The target was an MmcQ/YjbR family DNA-binding protein from Actinomadura.

Target sequence: MSREMVVLSRQQPDLAVLPELVASASGTDLKVGGPYVFDAQDRLLLHVREPVLVTVPGEVQRLLGLPIEEPVWWVELHAATDPAEAERIARHCADAFAAQHDGTVWSESGK

Starting binder sequence: NPKRPLDPEVERRVAAIVDEAFELEAEGRLTKEAIQSFGDALQALADEYDSETIERFVRHFERLQ

In silico complex, binder last:
């Protein structure tokens, strides 16, 4: 049961693109306020945390079990458990961040 | 009186509330009392600062109650 995802990327993520990424999520009227995403009923769906550069060799392997070479940018996405749609939106945003920044996605439930 | 513009200190206060609520929820410890307390703190900020995001948080916590 995971509500946490991590995007690991070579390029520094730019959270200013979050509104564009959210707008591409189909079937929803989502609202973005800084690093936070809400649904049309103002339920908090997603919090995107500030990017951190990980420089310690082997740290990502130790923490997540991924063979990724440092330095690498680390962005945590925390999805609400209710509504269930929140995880779908978080997955969409994580995949889009990864694609835009030459990265990969790790998730607690499925890596 | 017009509301004040958002500033970094207020943003940190909002983030701290949101992070605590997420942590409690993940641990199964987000009580009605905690939700009310977080909602009250966010309402006080919404009354003072001009931020649509804080207003959305107020409505979010109202729905949890």
């Amino acid at each position: 049961m995971s509500r946490e995802m991590v995007v690991l990327s070579r390029q520094q993520p730019d959270l200013a693109v979050l509104p564009e990424l959210v707008a591409s999520a189909s079937g929803t009227d989502l609202k973005v306020g800084g690093p936070y995403v809400f649904d049309a009923q103002d339920r908090l769906l997603l919090h995107v945390r500030e990017p951190v550069l990980v420089t310690v060799p082997g740290e990502v392997q130790r923490l997540l079990g991924l063979p990724i070479e440092e330095p690498v940018w680390w962005v945590e996405l925390h999805a609400a458990t209710d509504p269930a749609e929140a995880e779908r939106i978080a997955r969409h945003c994580a995949d889009a961040f990864a694609a835009q920044h030459d990265g990969t996605v790790w998730s607690e439930s499925g890596k | 009186n017009p509301k004040r513009p958002l500033d970094p200190e207020v943003e940190r206060r909002v983030a701290a509330i949101v992070d605590e609520a997420f942590e409690l929820e993940a641990e199964g410890r987000l009580t009605k009392e905690a939700i009310q307390s977080f909602g009250d703190a966010l309402q006080a900020l919404a009354d003072e600062y001009d931020s649509e995001t804080i207003e959305r948080f107020v409505r979010h916590f109202e729905r949890l109650q």

All structures and effects reported here came from computational prediction, not from measurement.

The first candidate was E25K/F57H. In the binder's first helix, E25 hydrogen-bonded to target T81, and in its third helix, F57 lay against target Y36, F38 and L44. The candidate ranked far lower than the starting design, which remained the parent sequence. No reliable binding pose was found. Either reversing a charge or placing a polar ring on a hydrophobic patch could have been responsible.

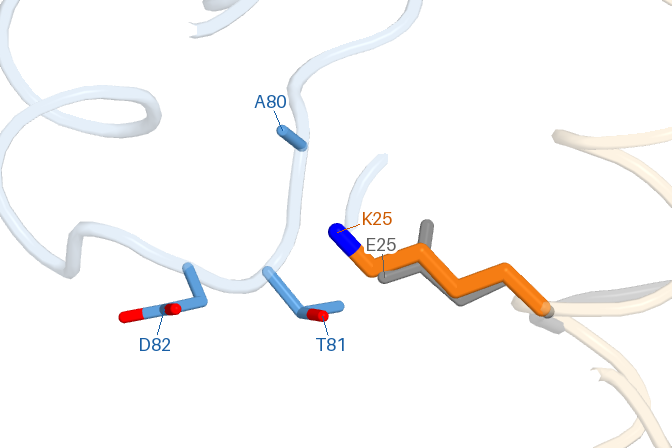
E25K overlaid on the parent pose near target A80, T81 and D82, with the old side chain gray, the new one orange and target residues blue. Throughout, dashed lines are the polar contacts of just the one model drawn; the discussion ignores those that don't recur across predictions.

A15L enlarged a first-helix alanine that only grazed target Y36. It underperformed in silico and was not kept. The binder could no longer be placed with confidence, perhaps because there was little room for leucine beside the tyrosine.

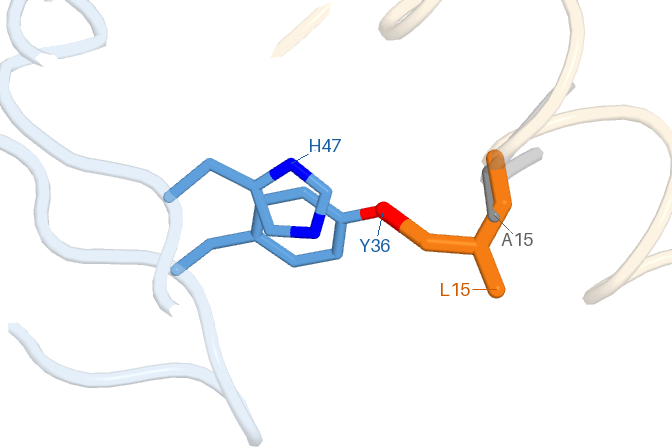
A15L beside target Y36 and H47.

F22M/R56E/R63Y altered both contacting helices. F22 had rested on target L44 and A80. R56 had lain along target K31 and F38 and formed a salt bridge with D42, while R63 hydrogen-bonded to the backbone of target Q41. Predicted affinity fell sharply, and no dependable pose emerged. Putting a glutamate next to the acidic D42 was a plausible cause, though it was not isolated.

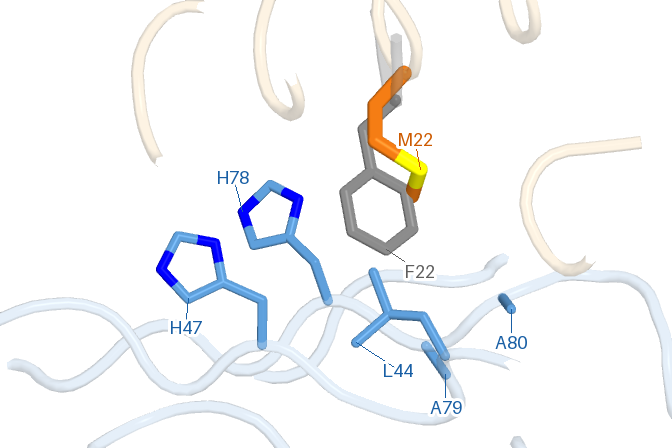
F22M overlaid on the parent pose near target L44, H47, H78 and A80.

D19S/R63Q removed two charges. D19 had hydrogen-bonded to target H47 and paired with R49, and R63 had reached the backbone of target Q41. This candidate ranked higher and became the parent sequence. S19 only brushed the aspartate's former partners, Q63 kept the backbone hydrogen bond, and binder F22 gained contact with target H78. That hydrogen bond evidently needed no positive charge, but the contacts did not reveal which mutation helped.

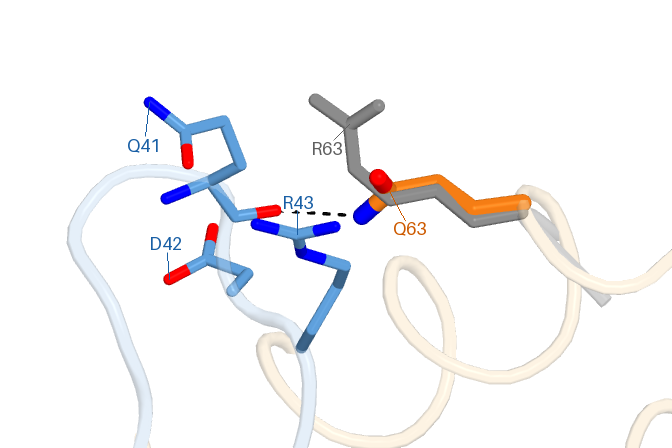
R63Q beside target Q41, D42 and R43.

In A15E/T53V/E62F, the original alanine had lightly touched target Y36 and H47, T53 had sat on target F38, and E62 had no lasting partner. The combination was computed to be unfavorable and was dropped. E15 settled against target H47, V53 touched G33 as well as F38, and F62 still made no steady contact. The added packing did not explain the decline.

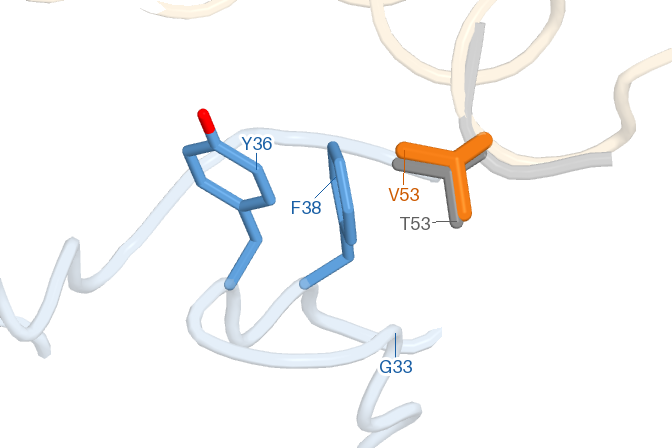
T53V beside target G33, Y36 and F38.

F57M/R59S/Q63K changed the third helix, where F57 covered the target's hydrophobic patch, R59 formed a salt bridge with target D42, and Q63 bonded to the Q41 backbone. Predicted binding was much weaker, with no trustworthy pose. Serine could not have kept the salt bridge, and flexible methionine may have fitted the patch poorly, but these effects could not be separated.

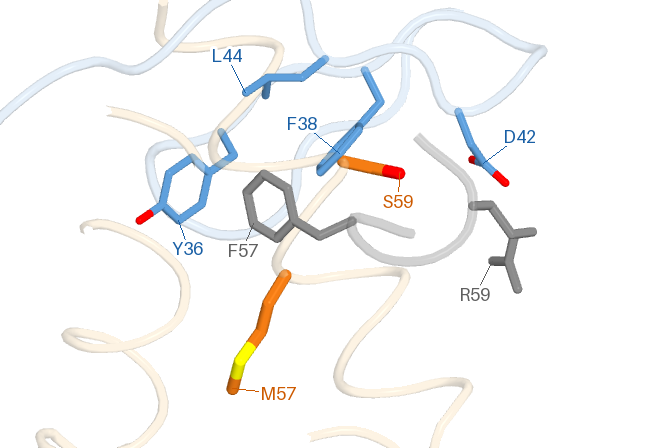
F57M and R59S overlaid on the parent pose near target Y36, F38, D42 and L44.

E25D/H60D placed aspartates at two contact positions. E25 had bonded to target T81, while H60 had leaned on target R43 and L44 and hydrogen-bonded to the L44 backbone. The pair underperformed badly in silico, and its placement was uncertain. The shorter side chains may have fallen short of their partners, and D60 would also have brought negative charge near target D42.

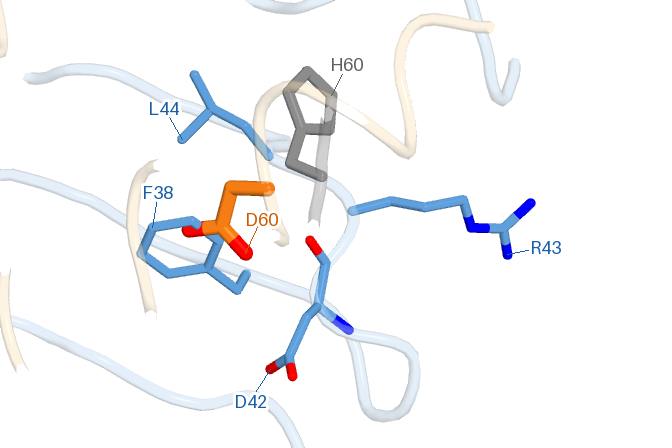
H60D overlaid on the parent pose near target F38, D42, R43 and L44.

R56Q stood alone. The arginine had paired with target D42 and packed along F38, but it also lay close to the like charge of target K31. Predicted affinity dropped steeply, and no convincing pose remained. The salt bridge and the long side chain's packing were apparently worth more than any relief from repulsion.

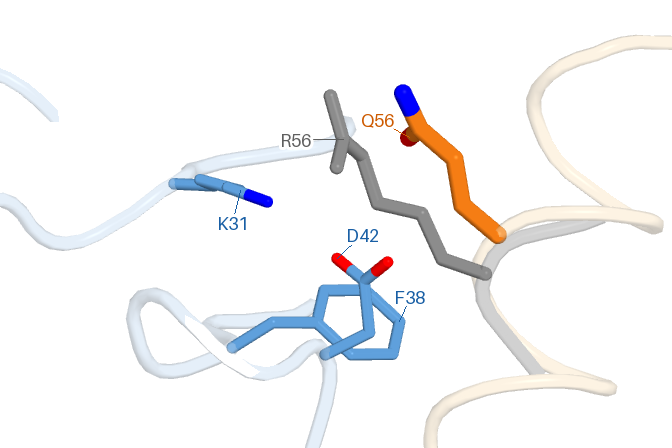
R56Q overlaid on the parent pose near target K31, F38 and D42.

F57Q substituted an amide for the ring that met target Y36, F38 and L44. It ranked far below the parent sequence and yielded no reliable complex. Burying an amide costs it its hydrogen bonds to water, and this largely nonpolar patch probably offered little in return.

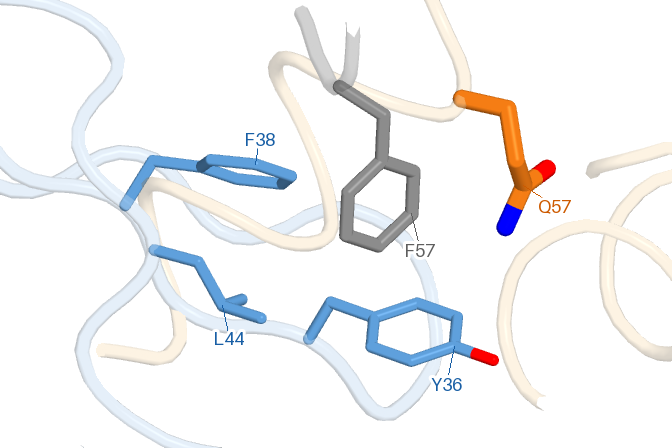
F57Q overlaid on the parent pose near target Y36, F38 and L44.

R56E/F57D made acids of both the arginine paired with target D42 and the phenylalanine on the neighboring patch. The change was computed to be strongly unfavorable, with no well-defined pose. Likely repulsion from D42 and the cost of burying a carboxylate both fitted the earlier results at these positions.

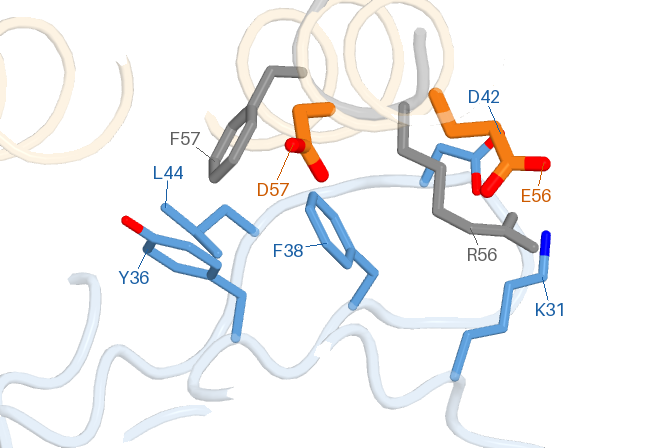
F57D and R56E overlaid on the parent pose near target K31, Y36, F38, D42 and L44.

E25R/H60F replaced the side chains that hydrogen-bonded to target T81 and to the L44 backbone. Binding was predicted to be far weaker, and the binder had no dependable placement. Phenylalanine offered a ring but could not reproduce the histidine's hydrogen bond. Because position 25 again changed alongside it, the importance of H60 remained an inference.

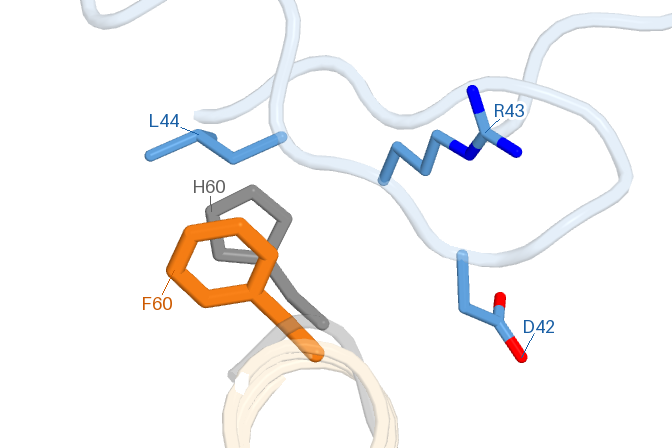
H60F beside target D42, R43 and L44.

Next came F22E/A26G/G39K. In the parent sequence, F22 lay against target L44, H47, H78, A79 and A80. A26 just reached target M1 and S2, and G39, in the second helix, had no steady contact. The candidate outperformed the parent sequence by a wide margin in silico, and all three mutations were carried forward.

E22 hydrogen-bonded to target H47, packed against H47 and H78, and formed a salt bridge with R49. Neither G26 nor K39 held a lasting contact. Binder E25 let go of target T81 and now lay at M1, while binder H60 lost its packing on target R43. The glutamate's match to a histidine and arginine surface was the likeliest source of the gain, although the other mutations may have contributed.

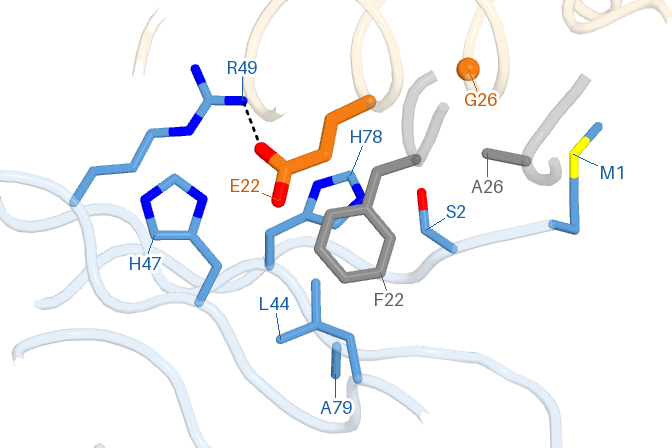
F22E and A26G near target M1, S2, L44, H47, R49 and H78.

E22I put a branched hydrocarbon in place of the glutamate that engaged target H47, R49 and H78. Predicted affinity fell a long way. I22 made only glancing contact with H47, and binder E25 lost its packing on target M1. As a single mutation, this supported the inference that the glutamate's polar interactions mattered.

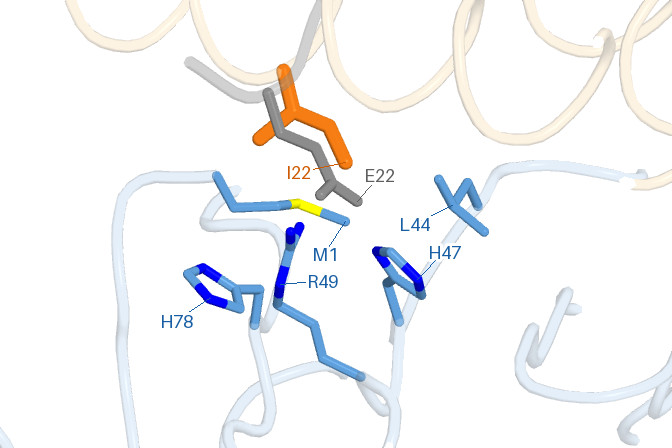
E22I near target M1, L44, H47, R49 and H78.

With F57K, a lysine took the place of the ring on target Y36, F38 and L44. This candidate ranked much lower, and no credible pose was obtained. Lysine has a long nonpolar stem, but its charged tip was probably costly to bury there.

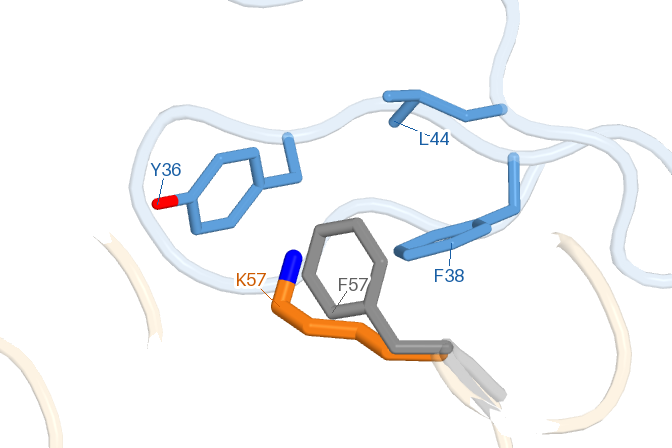
F57K overlaid on the parent pose near target Y36, F38 and L44.

E25Y changed the glutamate that packed against target M1 and hydrogen-bonded to its backbone. It was computed to be highly unfavorable. The binder shifted on the target, Y25 scarcely reached M1, and binder E22 lost its packing on target H78. The bulky ring seemed unable to replace the polar contact at the start of the target chain, and may have disturbed the neighboring site too.

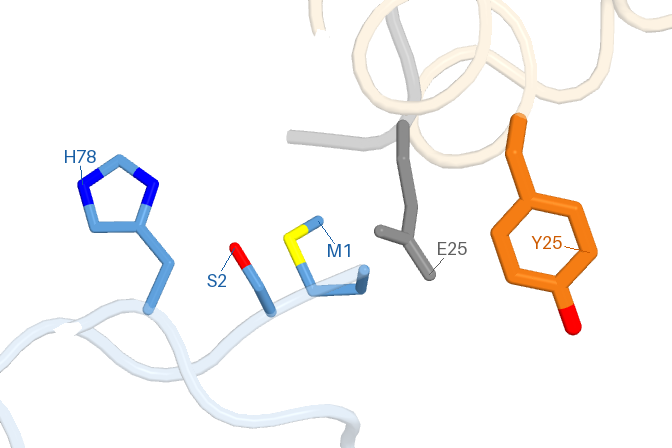
E25Y near target M1, S2 and H78.

E22L/T53D/Q63W replaced the glutamate at target H47 and R49, the threonine on target F38, and the glutamine bonded to target Q41. Predicted binding was weaker, so the parent sequence stayed. L22 turned to target L44 and A80, as the original phenylalanine had. D53 touched target G33, and W63 lay on R43. Binder S19 gained a hydrogen bond to target H47 and H60 regained R43, while E25 lost M1. The new contacts may have partly offset the missing salt bridge, but no single mutation could be blamed.

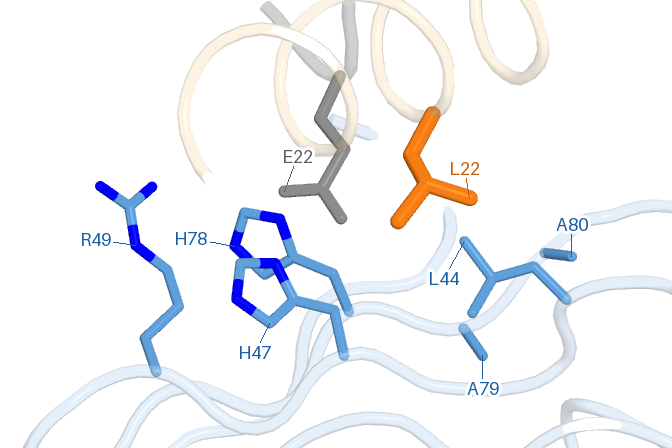
E22L near target L44, H47, R49, H78 and A80.

A15W introduced the largest side chain where alanine skimmed target Y36. It underperformed severely in silico and left the pose unresolved. Together with the leucine and glutamate candidates, this suggested that the helix passed too close to the target here to accommodate added bulk well.

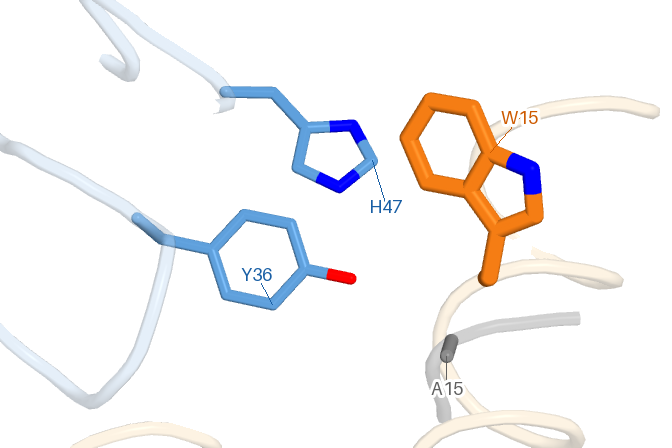
A15W beside target Y36 and H47.

F57L exchanged the aromatic ring on target Y36, F38 and L44 for a smaller aliphatic group. Predicted affinity rose, and the mutation was kept. L57 preserved the same packing partners. Binder V14 now packed against target Y36, the A15 backbone hydrogen-bonded to that tyrosine, and T53 gained target G33, although E25 lost M1. A compact, branched hydrophobe may have let both helices settle closer while still covering the patch.

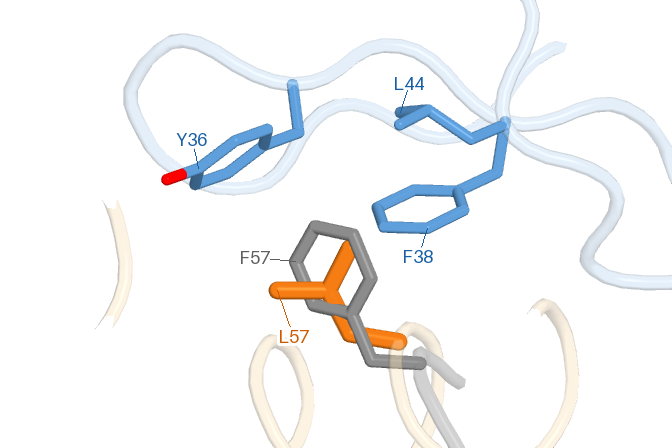
F57L beside target Y36, F38 and L44.

R59E/Q63P reversed the charge of an arginine paired with target D42 and put proline where glutamine bonded to the Q41 backbone. The candidate ranked far lower and gave no reliable pose. E59 would be expected to repel D42, while proline lacks a hydrogen-bond donor and can disrupt a helix. Either could have sufficed.

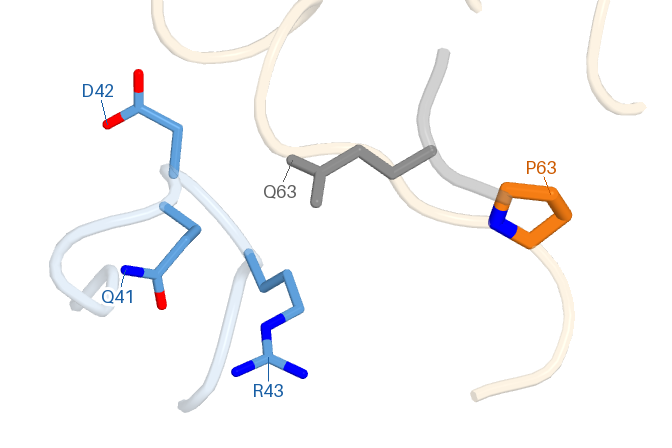
Q63P overlaid on the parent pose near target Q41, D42 and R43.

The best design overall carried D19S/F22E/A26G/G39K/F57L/R63Q. It ranked far higher than the starting design, and its interface was predicted with confidence.

Final binder sequence: NPKRPLDPEVERRVAAIVSEAEELEGEGRLTKEAIQSFKDALQALADEYDSETIERLVRHFEQLQ

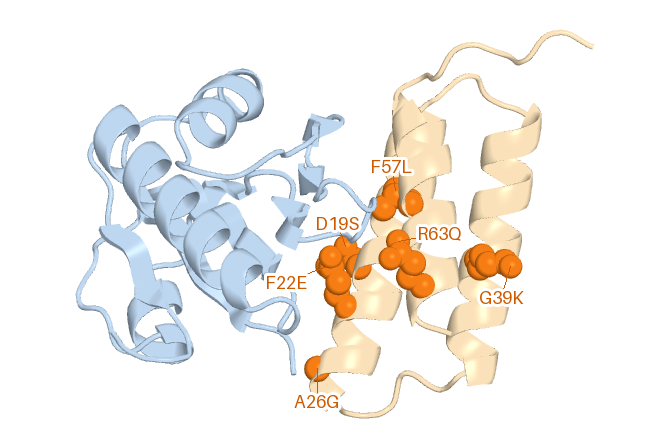
The final complex, with the target pale blue, the binder pale orange and side chains differing from the start as orange spheres.

The predictions favored a nonpolar center flanked by charged and polar contacts. On the target's Y36, F38 and L44 patch, binder position 57 did best as leucine, ahead of phenylalanine, with V14, V18 and T53 packing nearby. Position 15 was best left as alanine, its backbone bonded to target Y36.

On one flank, the predictions favored glutamate at binder position 22 for target H47, R49 and H78. They also favored glutamate at 25, which finally hydrogen-bonded to target S2. On the other flank, they favored arginine at 56 facing target D42, despite the nearby K31. R59, also paired with D42, and the backbone hydrogen bonds from H60 to target L44 and from Q63 to target Q41 completed the interface, though these positions were only tested in combinations.

By the same predictions, the things to avoid were polar or charged side chains at 57, bulk at 15 or 25, a hydrophobic replacement for E22, and neutral or acidic substitutes for the arginines at target D42.